Reading a Greasy, Positively Rimmed Groove: Exercises on a Minibinder for an LC3C-like Protein

How does a small protein hold a surface that is oily in the middle and positively charged around the edge? The target, microtubule-associated proteins 1A/1B light chain 3C-like from Batoidea (the sequence may be one domain of it), sets this problem. Its site offers isoleucine, leucine, valine and proline side chains, which favor greasy partners, beside lysines and arginines, which favor acids. It also has a strand whose backbone can pair with a strand of the binder.

Target sequence: MAVVHRGQAQRFKHRKPFAARKGESTLIRSKYPQKVPVIVERYPGEVYLSSLERTKYLVPQDVIMGHFNAIIRSRLALTSSQTIYLVVKNRSLTNMSVTIGEVDQEFKDSDGFLYISYASQEMFGAS

Starting minibinder: EIEVIEVEEEEGGRRIAVIFIFYTEGGRARVSVFYIEETDEDYYFLRPEERTVAEARALLRRIRRQ

Modelled complex:
């Protein structure tokens, strides 16, 4: 059985230690107080959607998640028949009218970044 | 019912992705335009602009002529 290493070698948290991530987010938030530093990555185990070329985004706080979803779809060159789900803390976002700033307030990581994954399957978050 | 168009613009020697989000809200046509710029800190910097449909279409035509 082949060993699959998807996501491990390329995830931001895996590439950088906590102190470096915390230092970076603190500096970026100080420099751009009206923006959110977002890390956008494939959901672990995702095999149908490609990786984005770049994972770091500075997103204005008032951008709604529906528009952010559309931006991510565009960067992935998805067709109208393809659906993606944005996932935060293992739960798919269902209210696309919330702002990135509201998501950040609730789900910001201890390292100061907001992590959003994208997936081809909806995630409900129940454990 | 969202229509999304992405084009590339050159500005000051930099290549910038420009994403047009055409949508309807309360029965009215609206457009949000996002410029995606790379920063020296390796971030995609999202700069939003609200435009009328007419302004957005004029901008899109101008970029496509490049």

In the starting design, I19, I21, Y23 and F34 cover the target's H67, V63 and I71. E6 pairs with R75, E38 and D42 with R54, and E41 with K31. The strand from D42 to P48 runs along the target's K56 and L58, with Y43 reaching E24 and I28.

Structures and outcomes alike are computed: each complex is predicted, then judged at its interface, and nothing here is measured. "The parent" means the best design so far, beginning with the start. A mutant replaces it only if predicted to bind better.

Problem: A mutant carries I19M, Y23F and F34L, all on the binder's central strands. In the parent, I19 packs against the target's I71, Y23 against H67, and F34 against V63 and I71. Does this mutant show enhanced predicted affinity over the parent?

Solution: No, greatly diminished, by prediction. The model no longer settles on a trustworthy docked arrangement, so new contacts cannot be read. F34L gives up an aromatic ring over a greasy patch, which may contribute, but the three edits are not separated. The parent stays.

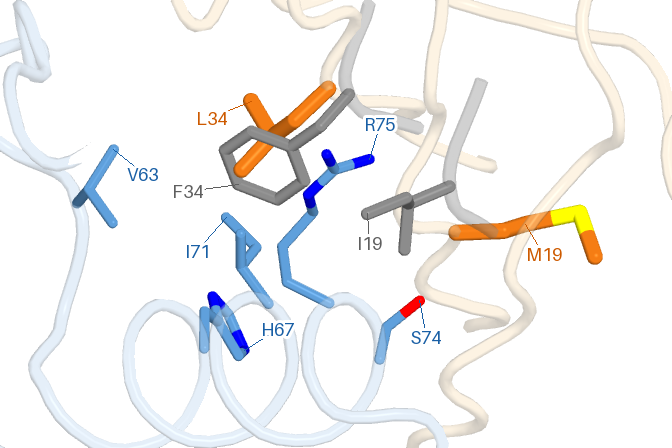
F34L and I19M in close-up, with the old side chains gray, the new ones orange, and the target's V63, H67, I71, S74 and R75 blue. Throughout, dashed lines are the polar contacts of just the one model drawn; the text goes by what most predictions agree on, which may be fewer bonds.

Problem: The next mutant carries I19L and F45D. I19 packs on the target's I71; F45, on the edge strand, packs on Y32, K35 and L58. May I ask you whether this mutant is predicted to bind less or more avidly than the parent?

Solution: More avidly, the model predicts. L19 still packs on I71, while D45 forms a salt bridge with K35 and keeps its contact with L58. An acid facing a lysine probably helps, though I19L came along too. This mutant becomes the parent.

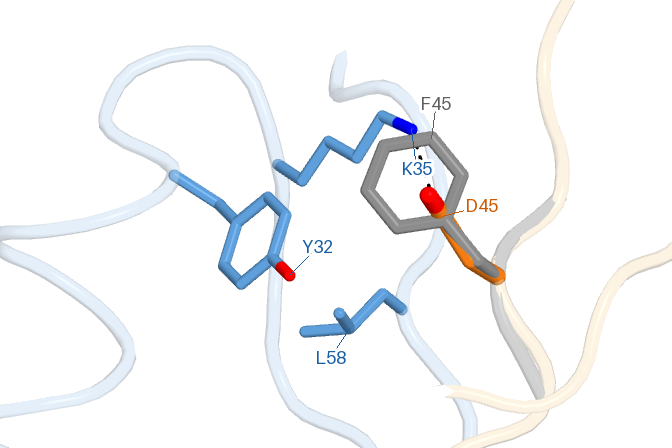
F45D in close-up, with the target's Y32, K35 and L58.

Problem: Now V4A, E6S and I21T. V4 packs on the target's A70, E6 hydrogen-bonds to S74 and pairs with R75, and I21 packs on H67 and I71. Were the binder to carry all three, how would it fare against the parent?

Solution: Likely worse than the parent. A4 still packs on A70 and S6 keeps the hydrogen bond to S74, but the salt bridge with R75 is gone. T21 has only slight contact with H67 and A70. Lost charge pairing and lost greasy surface both fit the decline. The parent is kept.

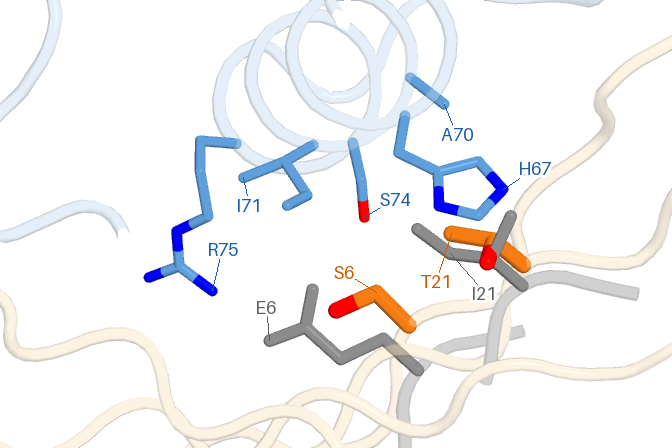
E6S and I21T in close-up, with the target's H67, A70, I71, S74 and R75.

Problem: A mutant carries E6Q, S32D and D42Y. E6 contacts the target's S74 and R75, S32 grazes H67, and D42 forms a salt bridge with R54. Determine whether predicted binding rises.

Solution: No, it falls steeply in the prediction. No dependable placement on the target emerges. Two of the edits remove acids that face arginines, a plausible cause, but S32D is not ruled out. The parent carries on unchanged.

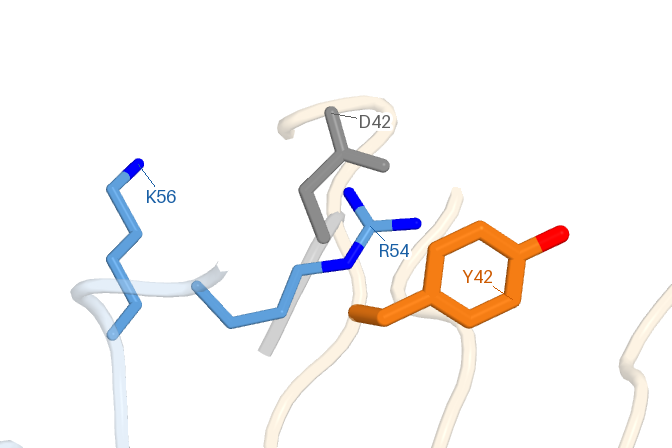
D42Y in close-up, with the target's R54 and K56.

Problem: Y23R and F34G come together. Y23 packs on the target's H67, and F34 on P60, V63 and I71. Does this mutant show enhanced predicted affinity over the parent?

Solution: No, strongly diminished, as modelled. The docked pose is unreliable. Glycine has no side chain to cover the greasy patch that F34 fills, and Y23R swaps an aromatic ring for a charge; either could hurt. The parent holds its place.

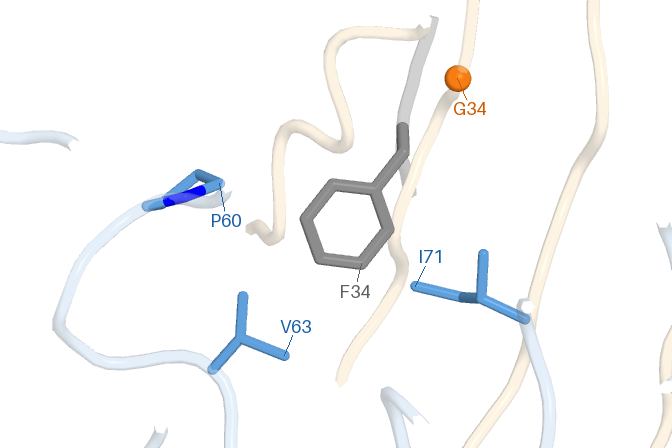
F34G in close-up, the mutant laid onto the parent's pose, with the target's P60, V63 and I71.

Problem: Consider I2S and D42N. I2, in a loop, makes marginal contact with the target's G66, H67 and A70; D42 pairs with R54. Is this mutant predicted to bind less or more avidly than the parent?

Solution: About equally avidly, by prediction. S2 makes no lasting contact, and N42 loses the salt bridge, only brushing K56. E6 now packs on R75, which may offset some of the loss. The parent remains.

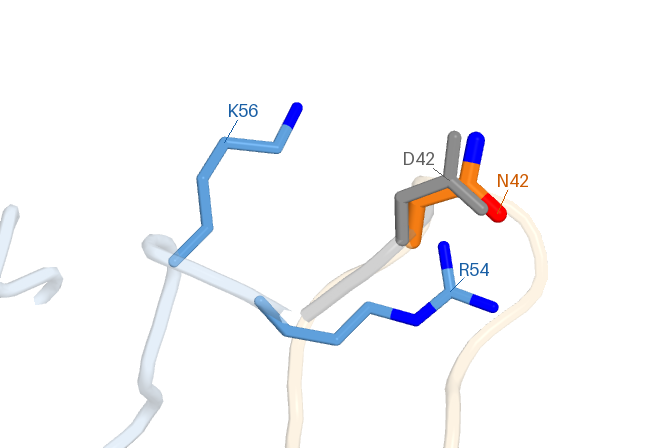
D42N in close-up, with the target's R54 and K56.

Problem: I21Y, Y43F and D45Y are combined. I21 packs on the target's H67 and I71. Y43 hydrogen-bonds to E24 and packs on I28, K56, Y57, L58 and F113. D45 pairs with K35 and packs on L58. How would the mutant fare against the parent?

Solution: Likely much worse than the parent. The predicted complex is too uncertain to read contacts from. Y43F lacks the hydroxyl and D45Y lacks the negative charge, so polar links to E24 and K35 may be missed, but blame cannot be divided. The parent is retained.

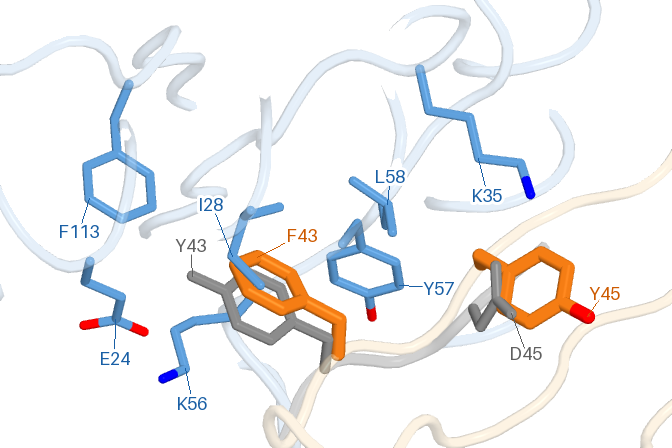
Y43F and D45Y in close-up, with the target's E24, I28, K35, K56, Y57, L58 and F113.

Problem: A mutant carries S32T and L46M. S32 only grazes the target's H67. L46 hydrogen-bonds through its backbone to K35 and L58, while its side chain packs on V59 and I71. Determine whether predicted binding rises.

Solution: No, it stays flat in the prediction. T32 makes no stable contact. M46 keeps both backbone links and packs on V59 and P60 instead of I71. One greasy side chain replacing another is a likely reason for the small effect. The parent stands.

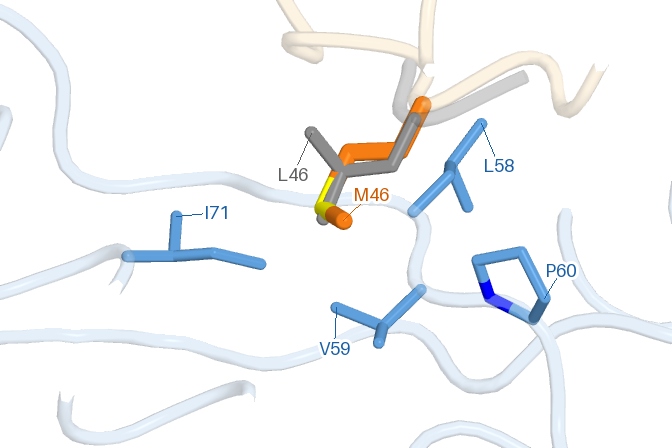
L46M in close-up, with the target's L58, V59, P60 and I71.

Problem: Next, I36E, D45Q and R47Y. I36 packs on the target's R75, D45 pairs with K35 and packs on L58, and R47 lightly touches K35. Does this mutant show enhanced predicted affinity over the parent?

Solution: No, far lower, by prediction. E36 gains a salt bridge with R75, but E6 loses its own, along with its hydrogen bond to S74. Q45 contacts Y32, K35 and L58 and hydrogen-bonds to K35; Y47 still touches K35 lightly. Perhaps two acids compete for one arginine. The parent is not replaced.

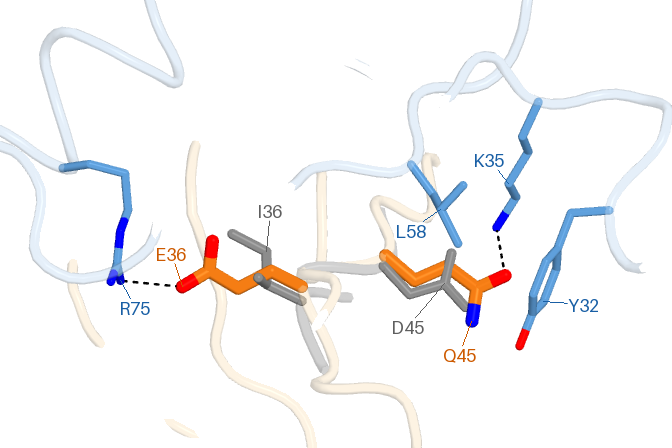
D45Q and I36E in close-up, with the target's Y32, K35, L58 and R75.

Problem: V4H, Y23S and R47Q are made together. V4 packs on the target's A70, Y23 on H67, and R47 touches K35 lightly. Is the mutant predicted to bind less or more avidly than the parent?

Solution: Less avidly, the model suggests. H4 shifts to S74, S23 scarcely reaches H67, and Q47 behaves like R47. L19 gains S74, but I36 loses R75. Serine's small side chain probably leaves H67 poorly covered. The parent survives.

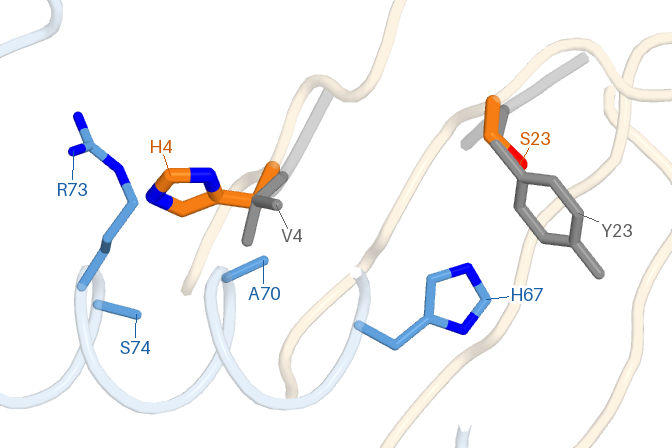
V4H and Y23S in close-up, with the target's H67, A70, R73 and S74.

Problem: E38Q, E41K and L46R are combined. E38 packs on and pairs with the target's R54. E41 packs on I28, pairs with K31 and hydrogen-bonds through its backbone to K56. L46 packs on V59 and I71 and has backbone links to K35 and L58. How would the mutant fare against the parent?

Solution: Likely far worse than the parent. No credible docked pose results. The edits remove two acids and add two positive charges near a positively charged rim, so repulsion is a reasonable suspicion. The parent is unchanged.

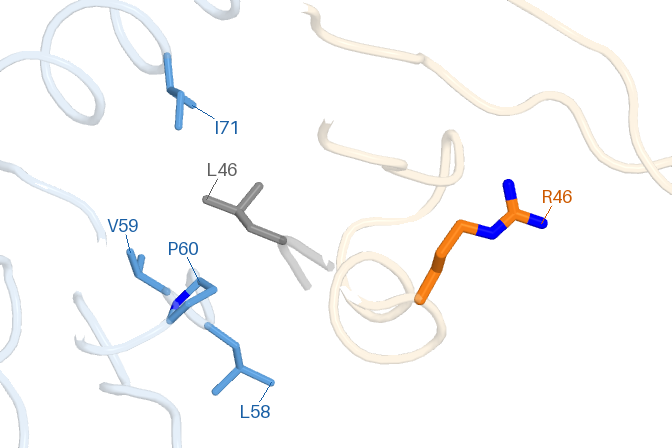
L46R in close-up, the mutant laid onto the parent's pose, with the target's L58, V59, P60 and I71.

Problem: Take D42E, Y44F and L46K. D42 pairs with the target's R54. Y44 packs on R54 and Y57 and pairs backbone to backbone with K56 and L58. L46 packs on V59 and I71, with backbone links to K35 and L58. Determine whether predicted binding rises.

Solution: No, it drops sharply in the prediction, again without a pose to trust. L46K places a charge where a greasy side chain met V59 and I71, the likeliest fault, though the trio is untested separately. The parent remains in use.

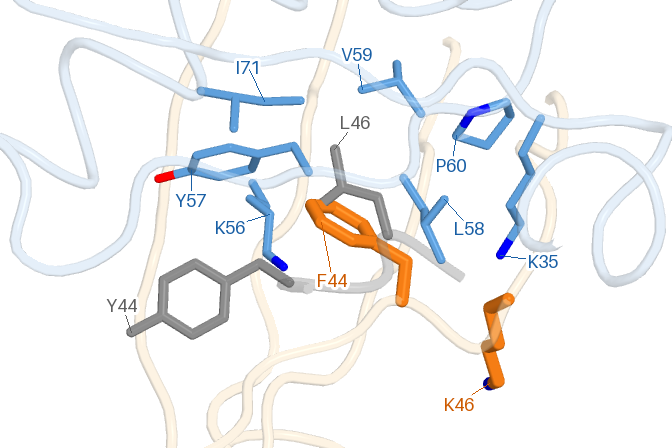
Y44F and L46K in close-up, the mutant laid onto the parent's pose, with the target's K35, K56, Y57, L58, V59, P60 and I71.

Problem: A mutant carries Y43L and D45K. Y43 hydrogen-bonds to the target's E24 and packs on I28, K56, Y57, L58 and F113; D45 pairs with K35 and packs on L58. Does it show enhanced predicted affinity over the parent?

Solution: No, diminished, by prediction. L43 keeps only K56, and K45 packs on Y32 and L58 without the salt bridge. Y44 gains R75, but E6 loses S74 and E41 loses I28 and K31. Leucine cannot replace tyrosine's polar link, and lysine should repel K35. The parent is kept.

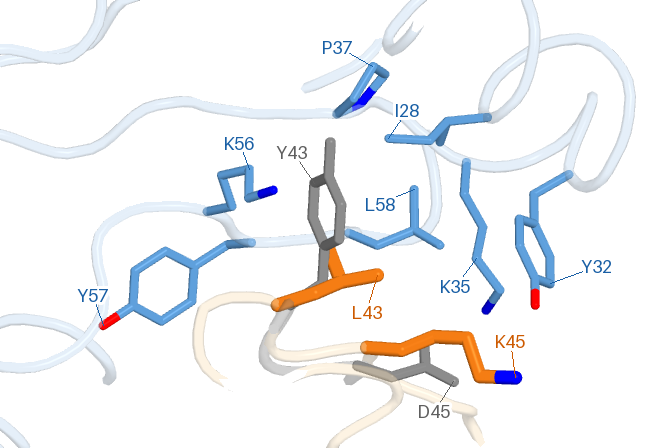
Y43L and D45K in close-up, with the target's I28, Y32, K35, P37, K56, Y57 and L58.

Problem: Y44W and D45Y are paired. Y44 packs on the target's R54 and Y57, with backbone pairing to K56 and L58; D45 pairs with K35 and packs on L58. Is the mutant predicted to bind less or more avidly than the parent?

Solution: Less avidly, as computed. W44 keeps its contacts and adds R75, while Y45 packs on Y32, K35 and L58. More packing does not bring a gain here; the lost charge pair with K35 may outweigh it. The parent stays in place.

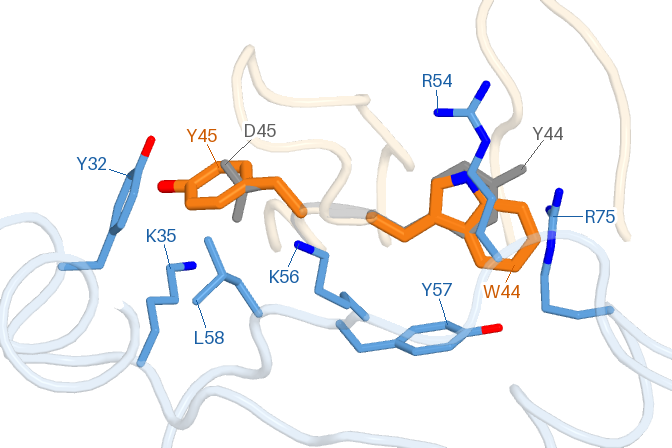
Y44W and D45Y in close-up, with the target's Y32, K35, R54, K56, Y57, L58 and R75.

Problem: I36P, E38Y and L46I come together. I36 packs on the target's R75, E38 packs on and pairs with R54, and L46 packs on V59 and I71, with backbone links to K35 and L58. How would the mutant fare against the parent?

Solution: Likely far worse than the parent, with no reliable pose. Proline often disturbs strands, and E38Y removes an acid facing R54; either is a likelier culprit than the mild L46I, but this mutant cannot prove it. The parent persists.

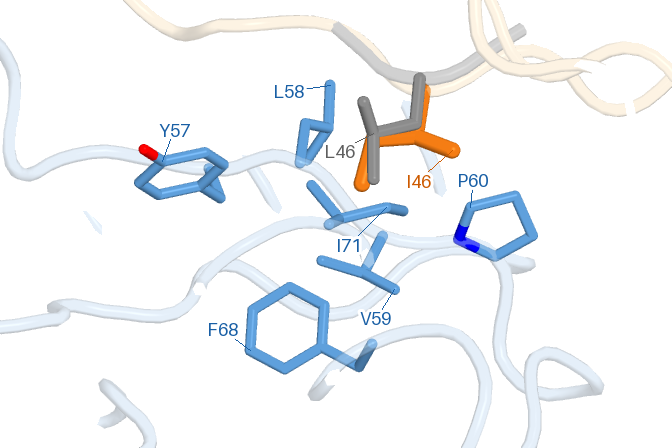
L46I in close-up, with the target's Y57, L58, V59, P60, F68 and I71.

Problem: Now L46I, P48A and R51L. L46 has the contacts just described, P48 packs on the target's P60, and R51 makes no steady contact. Determine whether predicted binding rises.

Solution: Yes, it rises in the prediction. I46 keeps its backbone links and packs on P60 and I71; A48 hardly meets P60, and L51 still touches nothing steadily. L19 gains S74, F34 gains H67 and Y44 gains R75, while E41 loses I28 and K56. The contacts do not show which edit matters. This mutant becomes the parent.

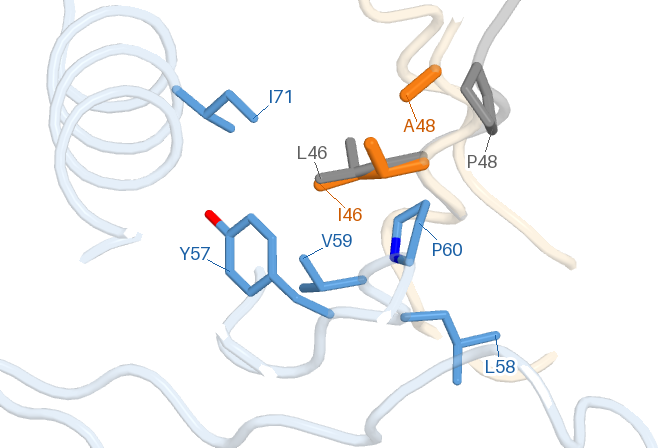
L46I and P48A in close-up, with the target's Y57, L58, V59, P60 and I71.

Problem: Y23H and Y43D are combined. Y23 packs on the target's H67; Y43 hydrogen-bonds to E24 and packs on I28, K56, Y57 and L58. Does this mutant show enhanced predicted affinity over the parent?

Solution: No, diminished, by prediction. H23 barely reaches H67. D43 pairs with K56 but loses its other partners, while D42 loses R54 and D45 loses L58. One new charge pair probably cannot repay tyrosine's broad contact. The parent is retained.

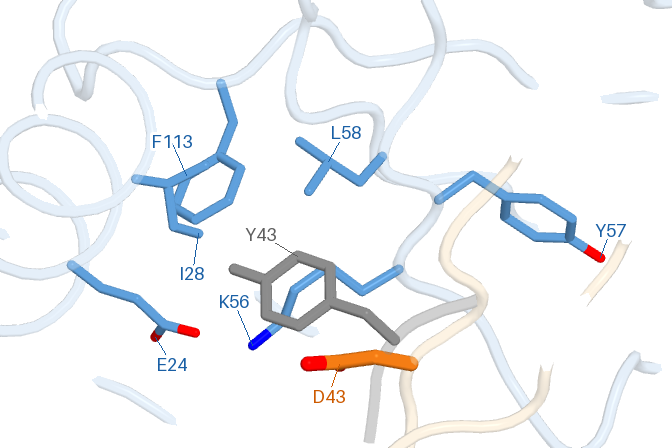
Y43D in close-up, with the target's E24, I28, K56, Y57, L58 and F113.

Problem: A mutant carries E41D, Y44F and D45N. E41 lightly touches the target's K31 and K56. Y44 packs on R54, Y57 and R75, with backbone pairing to K56 and L58. D45 pairs with K35 and packs on L58. Is it predicted to bind less or more avidly than the parent?

Solution: About equally avidly, in the prediction. D41 brushes I28 and K56, F44 loses only R75, and N45 exchanges the salt bridge for a hydrogen bond to K35 while keeping L58. Retaining a polar link to K35 may limit the cost. The parent stands.

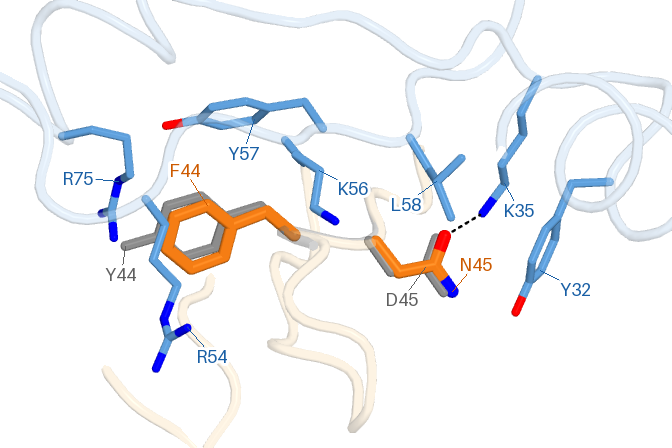
Y44F and D45N in close-up, with the target's Y32, K35, R54, K56, Y57, L58 and R75.

The best design overall is therefore the start plus I19L, F45D, L46I, P48A and R51L, and it is predicted to bind far better than the start.

Final sequence: EIEVIEVEEEEGGRRIAVLFIFYTEGGRARVSVFYIEETDEDYYDIRAEELTVAEARALLRRIRRQ

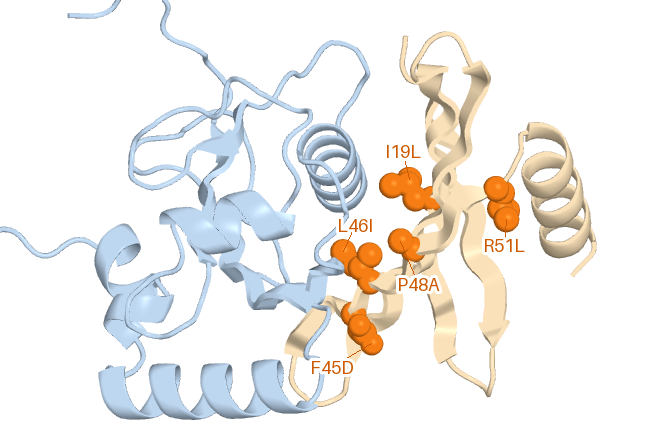
The whole final complex, target pale blue and binder pale orange, with the side chains that differ from the start as orange spheres.

What does this target want from a binder? The predictions favor a greasy core with acids around it. At 19, 21 and 34, greasy side chains cover I71, H67 and V63; leucine serves at 19 and phenylalanine at 34. Tyrosine suits 23, where every replacement tried accompanies a decline. It also suits 43, where it joins E24 to the greasy surface near I28 and L58. At 46, leucine, methionine and isoleucine can all serve, while both mutants with a positive charge there fare far worse.

Around the rim, acids at 6, 38 and 45 answer R75, R54 and K35. D42 also meets R54, but D42N comes with no clear loss, so its charge may matter less. At 45, asparagine appears tolerable in one combination, while lysine and tyrosine accompany losses. The predictions advise against adding positive charge near this rim, shrinking the aromatics at 23, 34 and 43, or trading a charge pair for extra packing alone. Since every mutant combines edits, these are leanings to test one change at a time.